The target was phosphomevalonate kinase from Podoplea, possibly represented by a single domain.

Target sequence: MPKIIYLFMGKRKSGKDYITDLLESALKEKGENVRVVRLSSPIKKIYAERHDLDYEKLLSASDYKEKYRADMIEWSEELRNLDYGFFCRHAIPNEEEDNDKLIWIVSDCRRQTDIDFFEYNFPDIVRVRIKASEKTRQSRGFVFQKGIDDAESECGLDDFDGVDVEINNDNTPDISQLVNRVK

Starting minibinder sequence: GLDLTDLKAVAEYFYNKQKELGESGTAEELEELAKYLSDTVNEIYAGGFSLEYSDEFFKIYLQIKKDIKEKRQ

Folding the sequences together gives this model.
Amino acid sequence: MPKIIYLFMGKRKSGKDYITDLLESALKEKGENVRVVRLSSPIKKIYAERHDLDYEKLLSASDYKEKYRADMIEWSEELRNLDYGFFCRHAIPNEEEDNDKLIWIVSDCRRQTDIDFFEYNFPDIVRVRIKASEKTRQSRGFVFQKGIDDAESECGLDDFDGVDVEINNDNTPDISQLVNRVK
Amino acid sequence: GLDLTDLKAVAEYFYNKQKELGESGTAEELEELAKYLSDTVNEIYAGGFSLEYSDEFFKIYLQIKKDIKEKRQ
Repeated sequence: MPKIIYLFMGKRKSGKDYITDLLESALKEKGENVRVVRLSSPIKKIYAERHDLDYEKLLSASDYKEKYRADMIEWSEELRNLDYGFFCRHAIPNEEEDNDKLIWIVSDCRRQTDIDFFEYNFPDIVRVRIKASEKTRQSRGFVFQKGIDDAESECGLDDFDGVDVEINNDNTPDISQLVNRVK
Repeated sequence: GLDLTDLKAVAEYFYNKQKELGESGTAEELEELAKYLSDTVNEIYAGGFSLEYSDEFFKIYLQIKKDIKEKRQ
């Protein structure tokens, strides 16, 4: 069982990766053992394995990635429809070291079922929403895209009201509330 | 009901139902089967970290979805 789990959620261009990087660095400076968990990471890896594709090209090569993007999204959505915890189980660290000293930063919760998976299986959860105003997101290059920004993967946590910490990322974010959860 | 501790038996049940309803069932019967499979899979894995049979359940699920599309053409 990890010592604490941070579940991050937030819209495109809200700056989630920036905040999770700040938190990871701050906790490591305190001597904590930290793992960043990306729920999206096993999607590309497992999709590549099952379709005999080049995983590294899916990560970086824009033409190769765009060729398979629609099929990969549909495939992953069907898997989630079958088994809502599938990608969460593939994303979490293996039990090969002392997990009771480990801190997990789950960087990309997108659905209520992602939160349900962690809440059902683990006791020490901090649910974190990263927000930025629409003006700030637009200044970071956000342009609304139909089929993406109105999809479940972007809107699925809009009505979620169980957030423990909300961080505004319009200016310099204050992560002290997150760091102070670790004793 | 199904004995969820015997994953082979669960997979055999859904495989056989998929074959039966794929041949002689309606799209609505197949939709019900897909929902029952999903509810069953989520119950099996809800409290565990096992990946046993997950590929087999997914293959059955995809075939059910394919059969539904064919019946609605």

All structures and binding outcomes described here were computed, and none was measured experimentally.

## Mutant 1: positions 41 and 46

Changing binder valine 41 to histidine and alanine 46 to valine put the mutant far behind the starting design in the prediction. Val41, in helix 2, had rested against target Leu82 and Asp83, and Ala46, in the following loop, against target Tyr120. The mutant could not be placed reliably on the target. Both replacements were larger and may have crowded the interface, but their effects could not be separated. The starting design remained the incumbent, the best design so far.

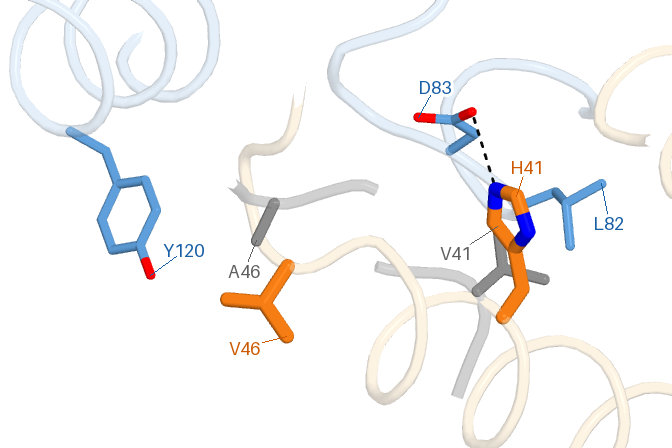
Valine 41 to histidine and alanine 46 to valine are shown near target Leu82, Asp83 and Tyr120, with old side chains gray, new ones orange and target residues blue. Dashes in these pictures mark polar contacts in a single prediction; the text counts only contacts that most of the models share.

## Mutant 2: positions 61 and 65

Tyrosine 61 to glutamine and lysine 65 to leucine, both in binder helix 3, greatly reduced predicted binding. Tyr61 had lain against target Asn81 and Leu82, while Lys65 only grazed target Glu78. No dependable complex emerged. Losing either the broad aromatic ring or a positive charge near the glutamate could have been responsible.

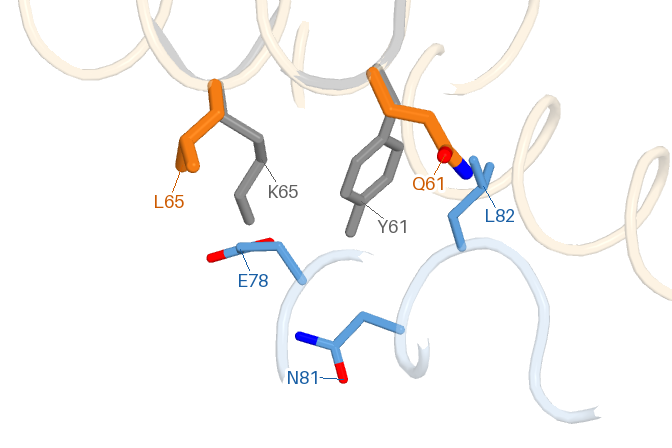
Tyrosine 61 to glutamine and lysine 65 to leucine are overlaid on the earlier design's pose, beside target Glu78, Asn81 and Leu82.

## Mutant 3: positions 38 and 57

The combination of serine 38 to alanine and phenylalanine 57 to tyrosine was predicted to be deleterious. Ser38, in binder helix 2, had hydrogen-bonded to the backbone of target Asn81 and Leu82. Alanine, which lacks a hydroxyl, lost those bonds but still touched Leu82. In helix 3, either aromatic residue at position 57 only brushed target Leu82. The missing hydrogen bonds were the likelier cause, although neither mutation was tested alone.

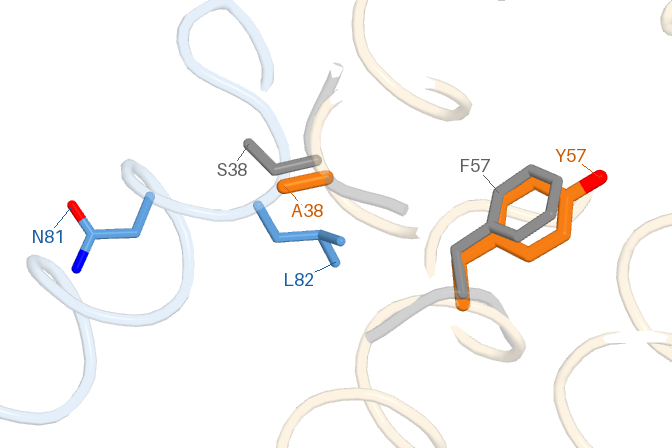
Serine 38 to alanine and phenylalanine 57 to tyrosine are shown with target Asn81 and Leu82.

## Mutant 4: positions 38 and 46

With serine 38 to asparagine and alanine 46 to histidine, the predicted effect was strongly negative. The mutant's position on the target was uncertain. Asparagine can form hydrogen bonds, but may have been too long to reproduce those of binder Ser38 with the backbone of target Asn81 and Leu82. Histidine may equally have been too bulky where binder Ala46 had met target Tyr120.

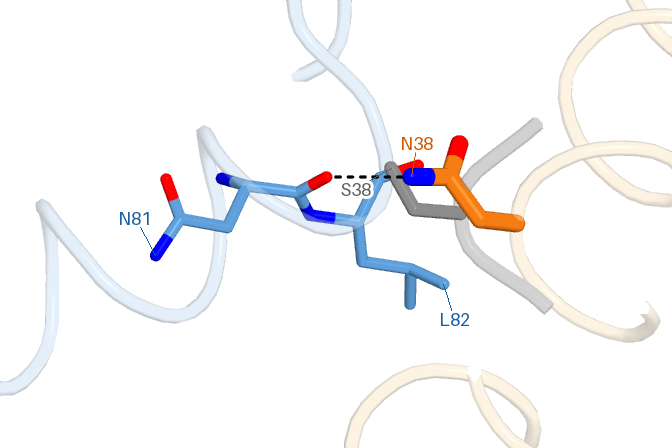
Serine 38 to asparagine is shown beside target Asn81 and Leu82.

## Mutant 5: position 54

The single mutation serine 54 to alanine came out behind in the prediction. This residue in binder helix 3 contacted target Phe86 both before and after, but binder Phe58, one turn along, lost its contact with target Glu78. Removing the polar group may have subtly shifted the helix, although the contacts at position 54 itself offered no explanation.

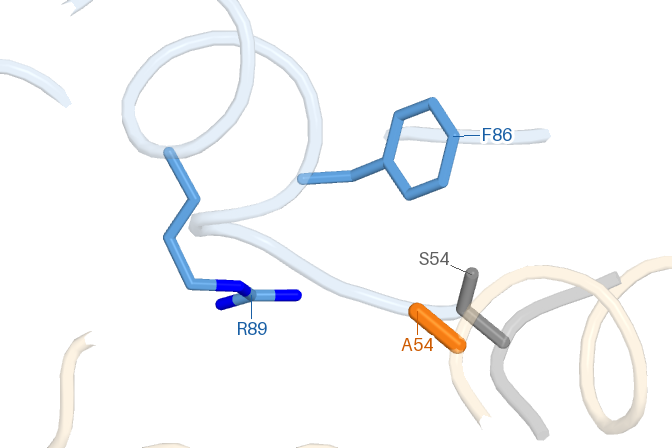
Serine 54 to alanine is shown near target Phe86 and Arg89.

## Mutant 6: positions 41 and 51

Predicted binding was sharply reduced by valine 41 to phenylalanine together with leucine 51 to isoleucine. Binder Val41 had fitted against target Leu82 and Asp83, and binder Leu51, in the loop before helix 3, against target Arg89 and His90. The calculation found no convincing arrangement for the mutant. As in mutant 1, a ring at position 41 may have been too large, though the altered branching at position 51 could also have contributed.

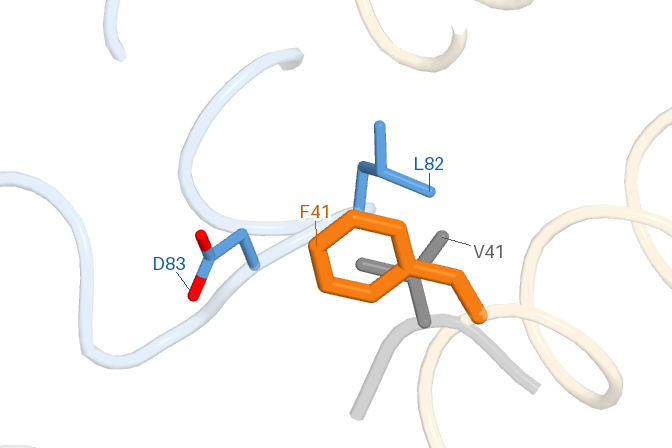
Valine 41 to phenylalanine is shown with target Leu82 and Asp83.

## Mutant 7: position 61

Tyrosine 61 to threonine, on its own, was predicted to be highly deleterious and left the binder without a well-defined placement. Short, branched threonine probably could not cover target Asn81 and Leu82 as the tyrosine ring had, and it is also less favorable in a helix.

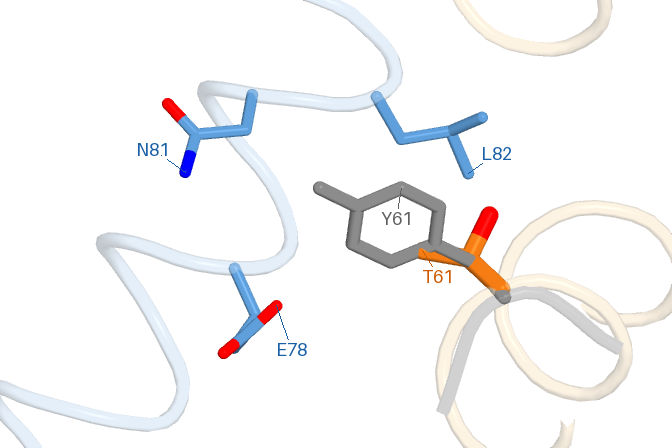
Tyrosine 61 to threonine is shown near target Glu78, Asn81 and Leu82.

## Mutant 8: position 62

Mutating leucine 62 to tyrosine in binder helix 3 had a negative predicted effect. Leucine had leaned on target Glu78, whereas tyrosine only skimmed target Asp71. Elsewhere, binder Asp55 and Lys65 settled against target Arg50 and Glu78, respectively, and binder Lys69 gained a salt bridge to target Glu74. These additions apparently did not compensate for the poorer fit at position 62.

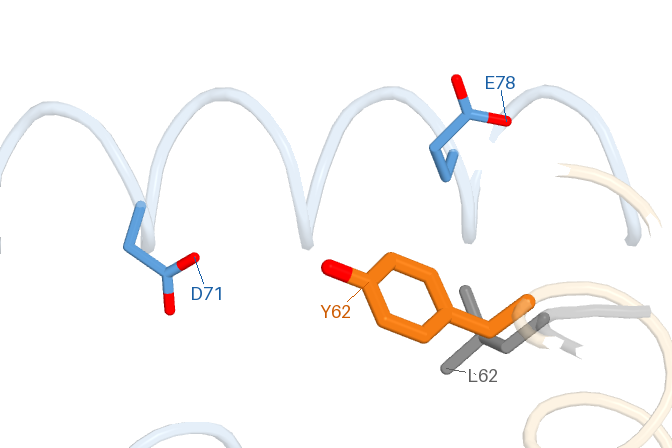
Leucine 62 to tyrosine is shown with target Asp71 and Glu78.

## Mutant 9: positions 45 and 58

A mutant carrying tyrosine 45 to valine and phenylalanine 58 to methionine finished far behind the incumbent in the prediction. In binder helix 3, Phe58 had nestled among target Trp75, Glu78, Leu79 and Leu82. Methionine retained only Leu79 of these and reached target Arg50, suggesting that a flexible chain filled this largely hydrophobic site less well than a ring. In helix 2, Val45 still touched target Arg89, as tyrosine had, but binder Asn42 lost its hydrogen bond to the backbone of target Tyr84. Both mutations may have contributed.

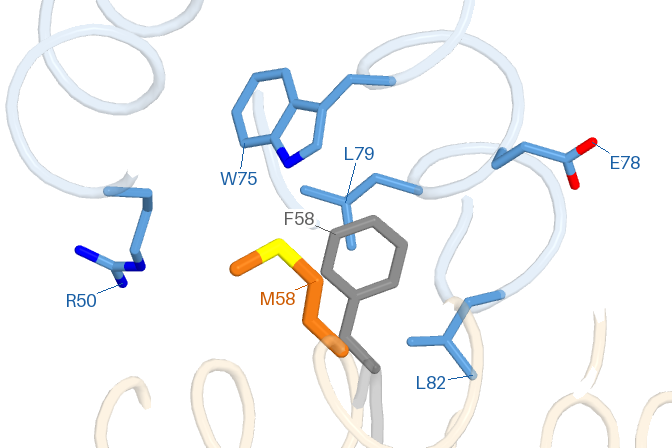
Phenylalanine 58 to methionine is shown among target Arg50, Trp75, Glu78, Leu79 and Leu82.

## Mutant 10: positions 42 and 61

Asparagine 42 to isoleucine, paired with tyrosine 61 to phenylalanine, had a large negative predicted effect. No reliable binding geometry was obtained. Asn42, in binder helix 2, had hydrogen-bonded to the backbone of target Leu82 and Tyr84, which an isoleucine side chain cannot do. Phenylalanine preserved the ring that had met target Asn81 and Leu82, so whether the tyrosine hydroxyl mattered remained unresolved.

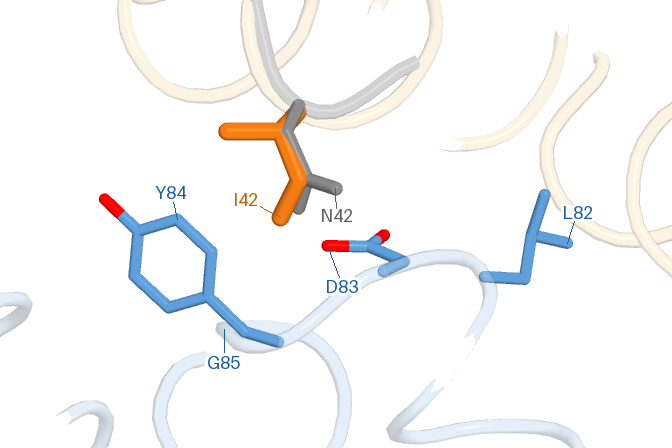
Asparagine 42 to isoleucine is superimposed on the earlier design's pose, next to target Leu82, Asp83, Tyr84 and Gly85.

## Mutant 11: position 42

Predicted binding was greatly reduced when asparagine 42 was changed to aspartate. The new binder residue still lay against target Tyr84, but the hydrogen bonds to the backbone of Leu82 and Tyr84 disappeared. Aspartate has nearly the same shape as asparagine but cannot donate a side-chain hydrogen bond, and it brought a negative charge near target Asp83. Together with mutant 10, this suggested that the amide was important.

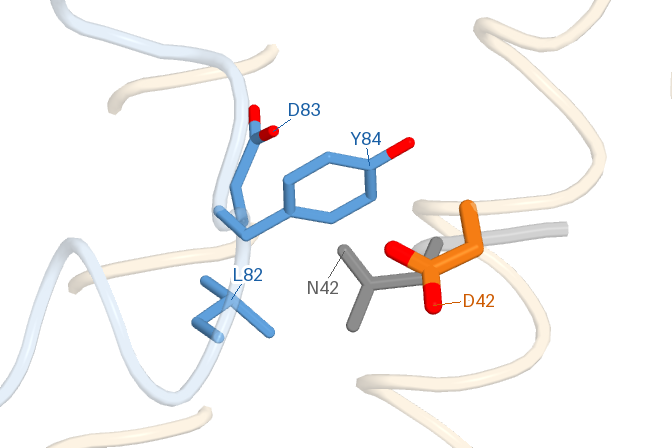
Asparagine 42 to aspartate is shown beside target Leu82, Asp83 and Tyr84.

## Mutant 12: position 45

Tyrosine 45 to isoleucine was predicted to be deleterious. Contact with target Arg89 persisted, but binder Asn42 again lost its hydrogen bond to the backbone of target Tyr84, as it had in the mutant containing Val45. The flat tyrosine ring may have seated helix 2 against the target better than either branched aliphatic residue.

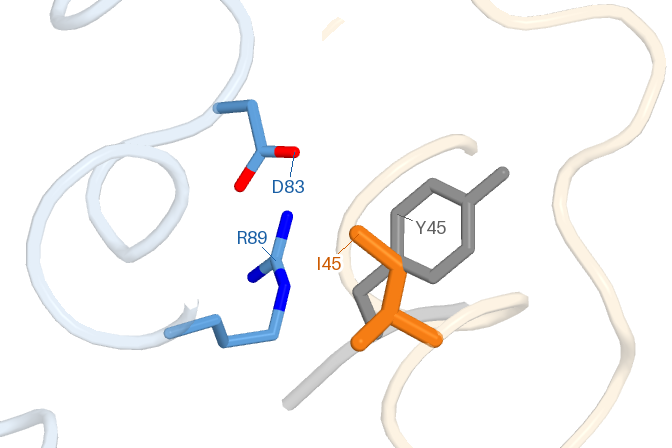
Tyrosine 45 to isoleucine is shown with target Asp83 and Arg89.

## Mutant 13: position 61

The mutation tyrosine 61 to methionine came out far behind in the prediction, and the complex could not be modelled with confidence. Methionine is hydrophobic and suits helices, so helix preference alone was unlikely to explain the losses at this position. Target Asn81 and Leu82 appeared to need the size and shape of the binder's tyrosine.

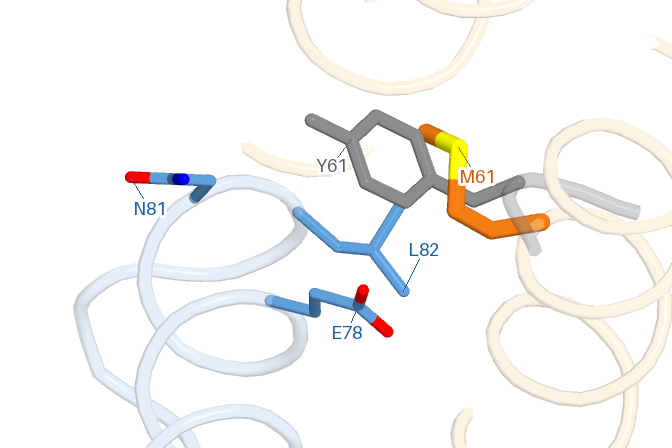
Tyrosine 61 to methionine is shown near target Glu78, Asn81 and Leu82.

## Mutant 14: position 57

Replacing phenylalanine 57 with isoleucine left predicted binding essentially unchanged. Both binder side chains made only marginal contact with target Leu82, consistent with a tolerant position at the interface edge. The mutation was not kept, and the starting design was still the incumbent.

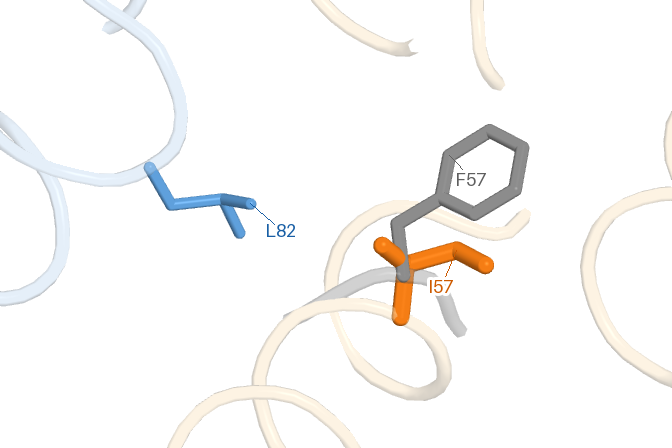
Phenylalanine 57 to isoleucine is shown beside target Leu82.

## Mutant 15: position 48

Glycine 48 to glutamine, in the binder loop between helices 2 and 3, was predicted to be beneficial. Glycine had been in faint contact with target Arg89 and Asn121, and glutamine only grazed Arg89. However, neighboring binder Phe49 gained a contact with that arginine. The benefit may have been indirect, with the less flexible residue helping to position the loop. This mutant became the incumbent.

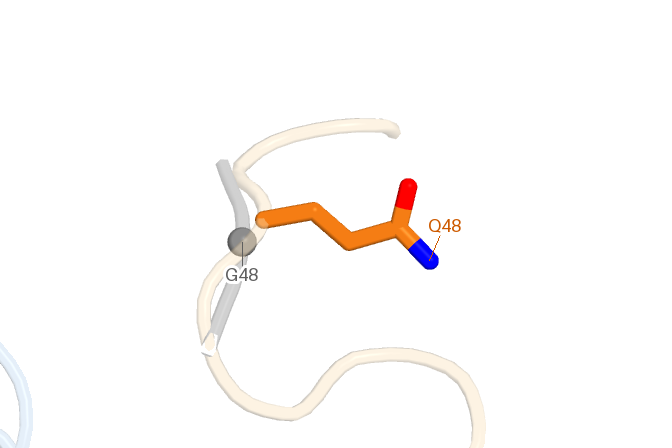
Glycine 48 to glutamine is shown with no target residue close enough to be drawn.

## Mutant 16: positions 54 and 55

Adding serine 54 to glutamine and aspartate 55 to asparagine improved predicted binding. At the start of binder helix 3, Gln54 kept serine's contact with target Phe86 and formed new hydrogen bonds to target Arg50 and Asp83. Its longer side chain ends in an amide that can accept from arginine and donate to aspartate. Binder Asn55 replaced aspartate's salt bridge to target Arg50 with a hydrogen bond and close contact. The extended polar network plausibly explained the gain, but neither mutation could be credited alone. Both were carried forward alongside Gln48.

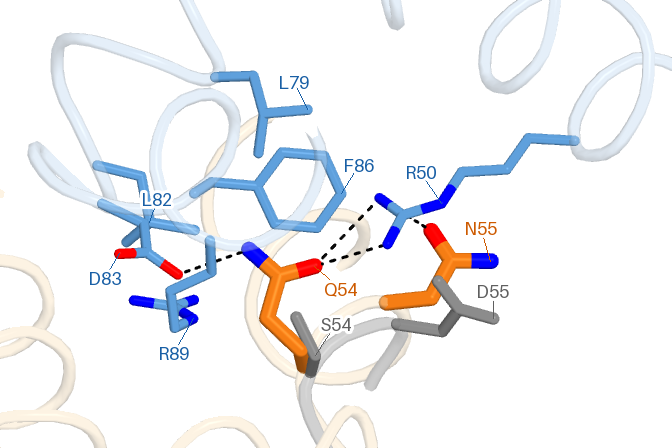
Serine 54 to glutamine and aspartate 55 to asparagine are shown among target Arg50, Leu79, Leu82, Asp83, Phe86 and Arg89.

## Mutant 17: position 51

Leucine 51 to glutamate came out ahead of the incumbent in the prediction. By this stage, Leu51 in the binder loop lay against target Phe86 and His90. Glutamate gave up the Phe86 contact, stayed against His90 and added a hydrogen bond to it. A carboxylate probably suited this histidine better than a purely hydrophobic side chain. The mutation was incorporated into the incumbent.

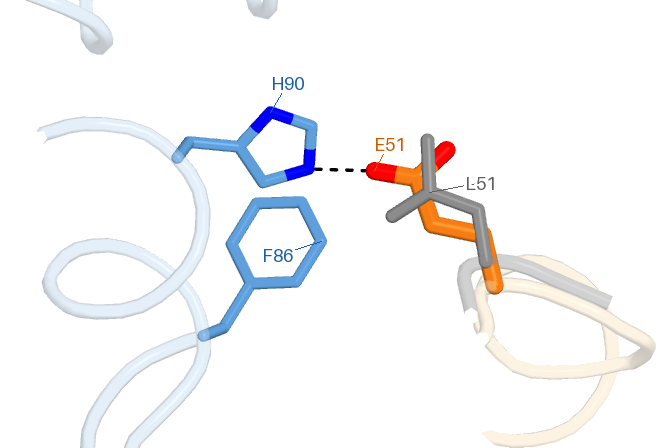
Leucine 51 to glutamate is shown with target Phe86 and His90.

## Mutant 18: position 65

Lysine 65 to alanine had a strongly negative predicted effect, and the mutant had no dependable placement on the target. The slight contact between binder Lys65 and target Glu78 did not account for so large a loss. Longer-range attraction to the acidic target surface may have mattered, which would also fit mutant 2. The incumbent was retained.

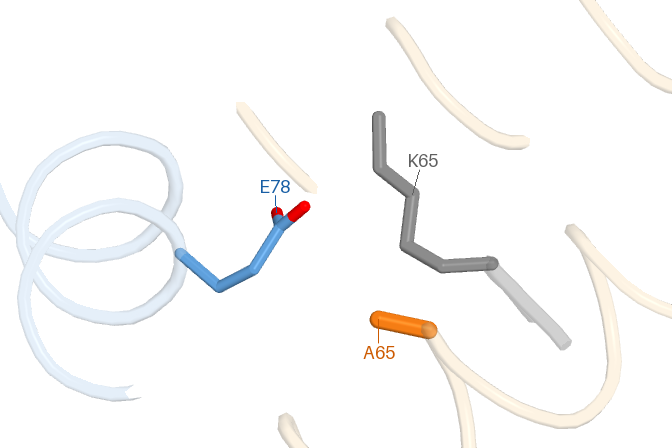
Lysine 65 to alanine is overlaid on the earlier design's pose, near target Glu78.

## Final design

The best design was mutant 17, which combined glycine 48 to glutamine, leucine 51 to glutamate, serine 54 to glutamine and aspartate 55 to asparagine. It came out far ahead of the starting design in the prediction, with a confidently modelled interface.

Final sequence: GLDLTDLKAVAEYFYNKQKELGESGTAEELEELAKYLSDTVNEIYAGQFSEEYQNEFFKIYLQIKKDIKEKRQ

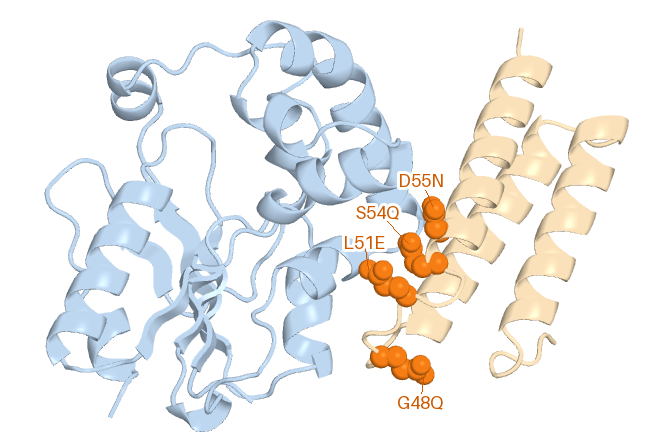
The whole final complex is shown with the target pale blue, the binder pale orange and the side chains that differ from the start as orange spheres.

## What the predictions favored

The predictions favored a binder that enclosed target Leu82 between helices 2 and 3, using Leu37, compact Val41 and aromatic Phe58 and Tyr61. Binder Phe58 also reached target Trp75, Glu78 and Leu79, with Leu62 supporting the Glu78 contact. Beside this core, binder Ser38 and Asn42 supplied hydrogen bonds to the target backbone at Asn81, Leu82 and Tyr84. Binder Tyr45 and Phe49 covered target Arg89, Phe49 extended to target Ile92 and Phe117, and small Ala46 met target Tyr120.

The predicted gains came from the binder loop and the start of helix 3. The favored residues were glutamine at 48, a hydrogen-bond acceptor at 51 for target His90, and the pair of amides at 54 and 55, which together engaged target Arg50 and Asp83. Binder position 57 tolerated isoleucine.

Single mutations argued against aspartate at binder position 42, isoleucine at 45, alanine at 54, threonine or methionine at 61, tyrosine at 62 and removal of the lysine at 65. Paired mutations suggested, less firmly, avoiding larger residues at 41 and 46, replacement of Ser38 and loss of the ring at 58.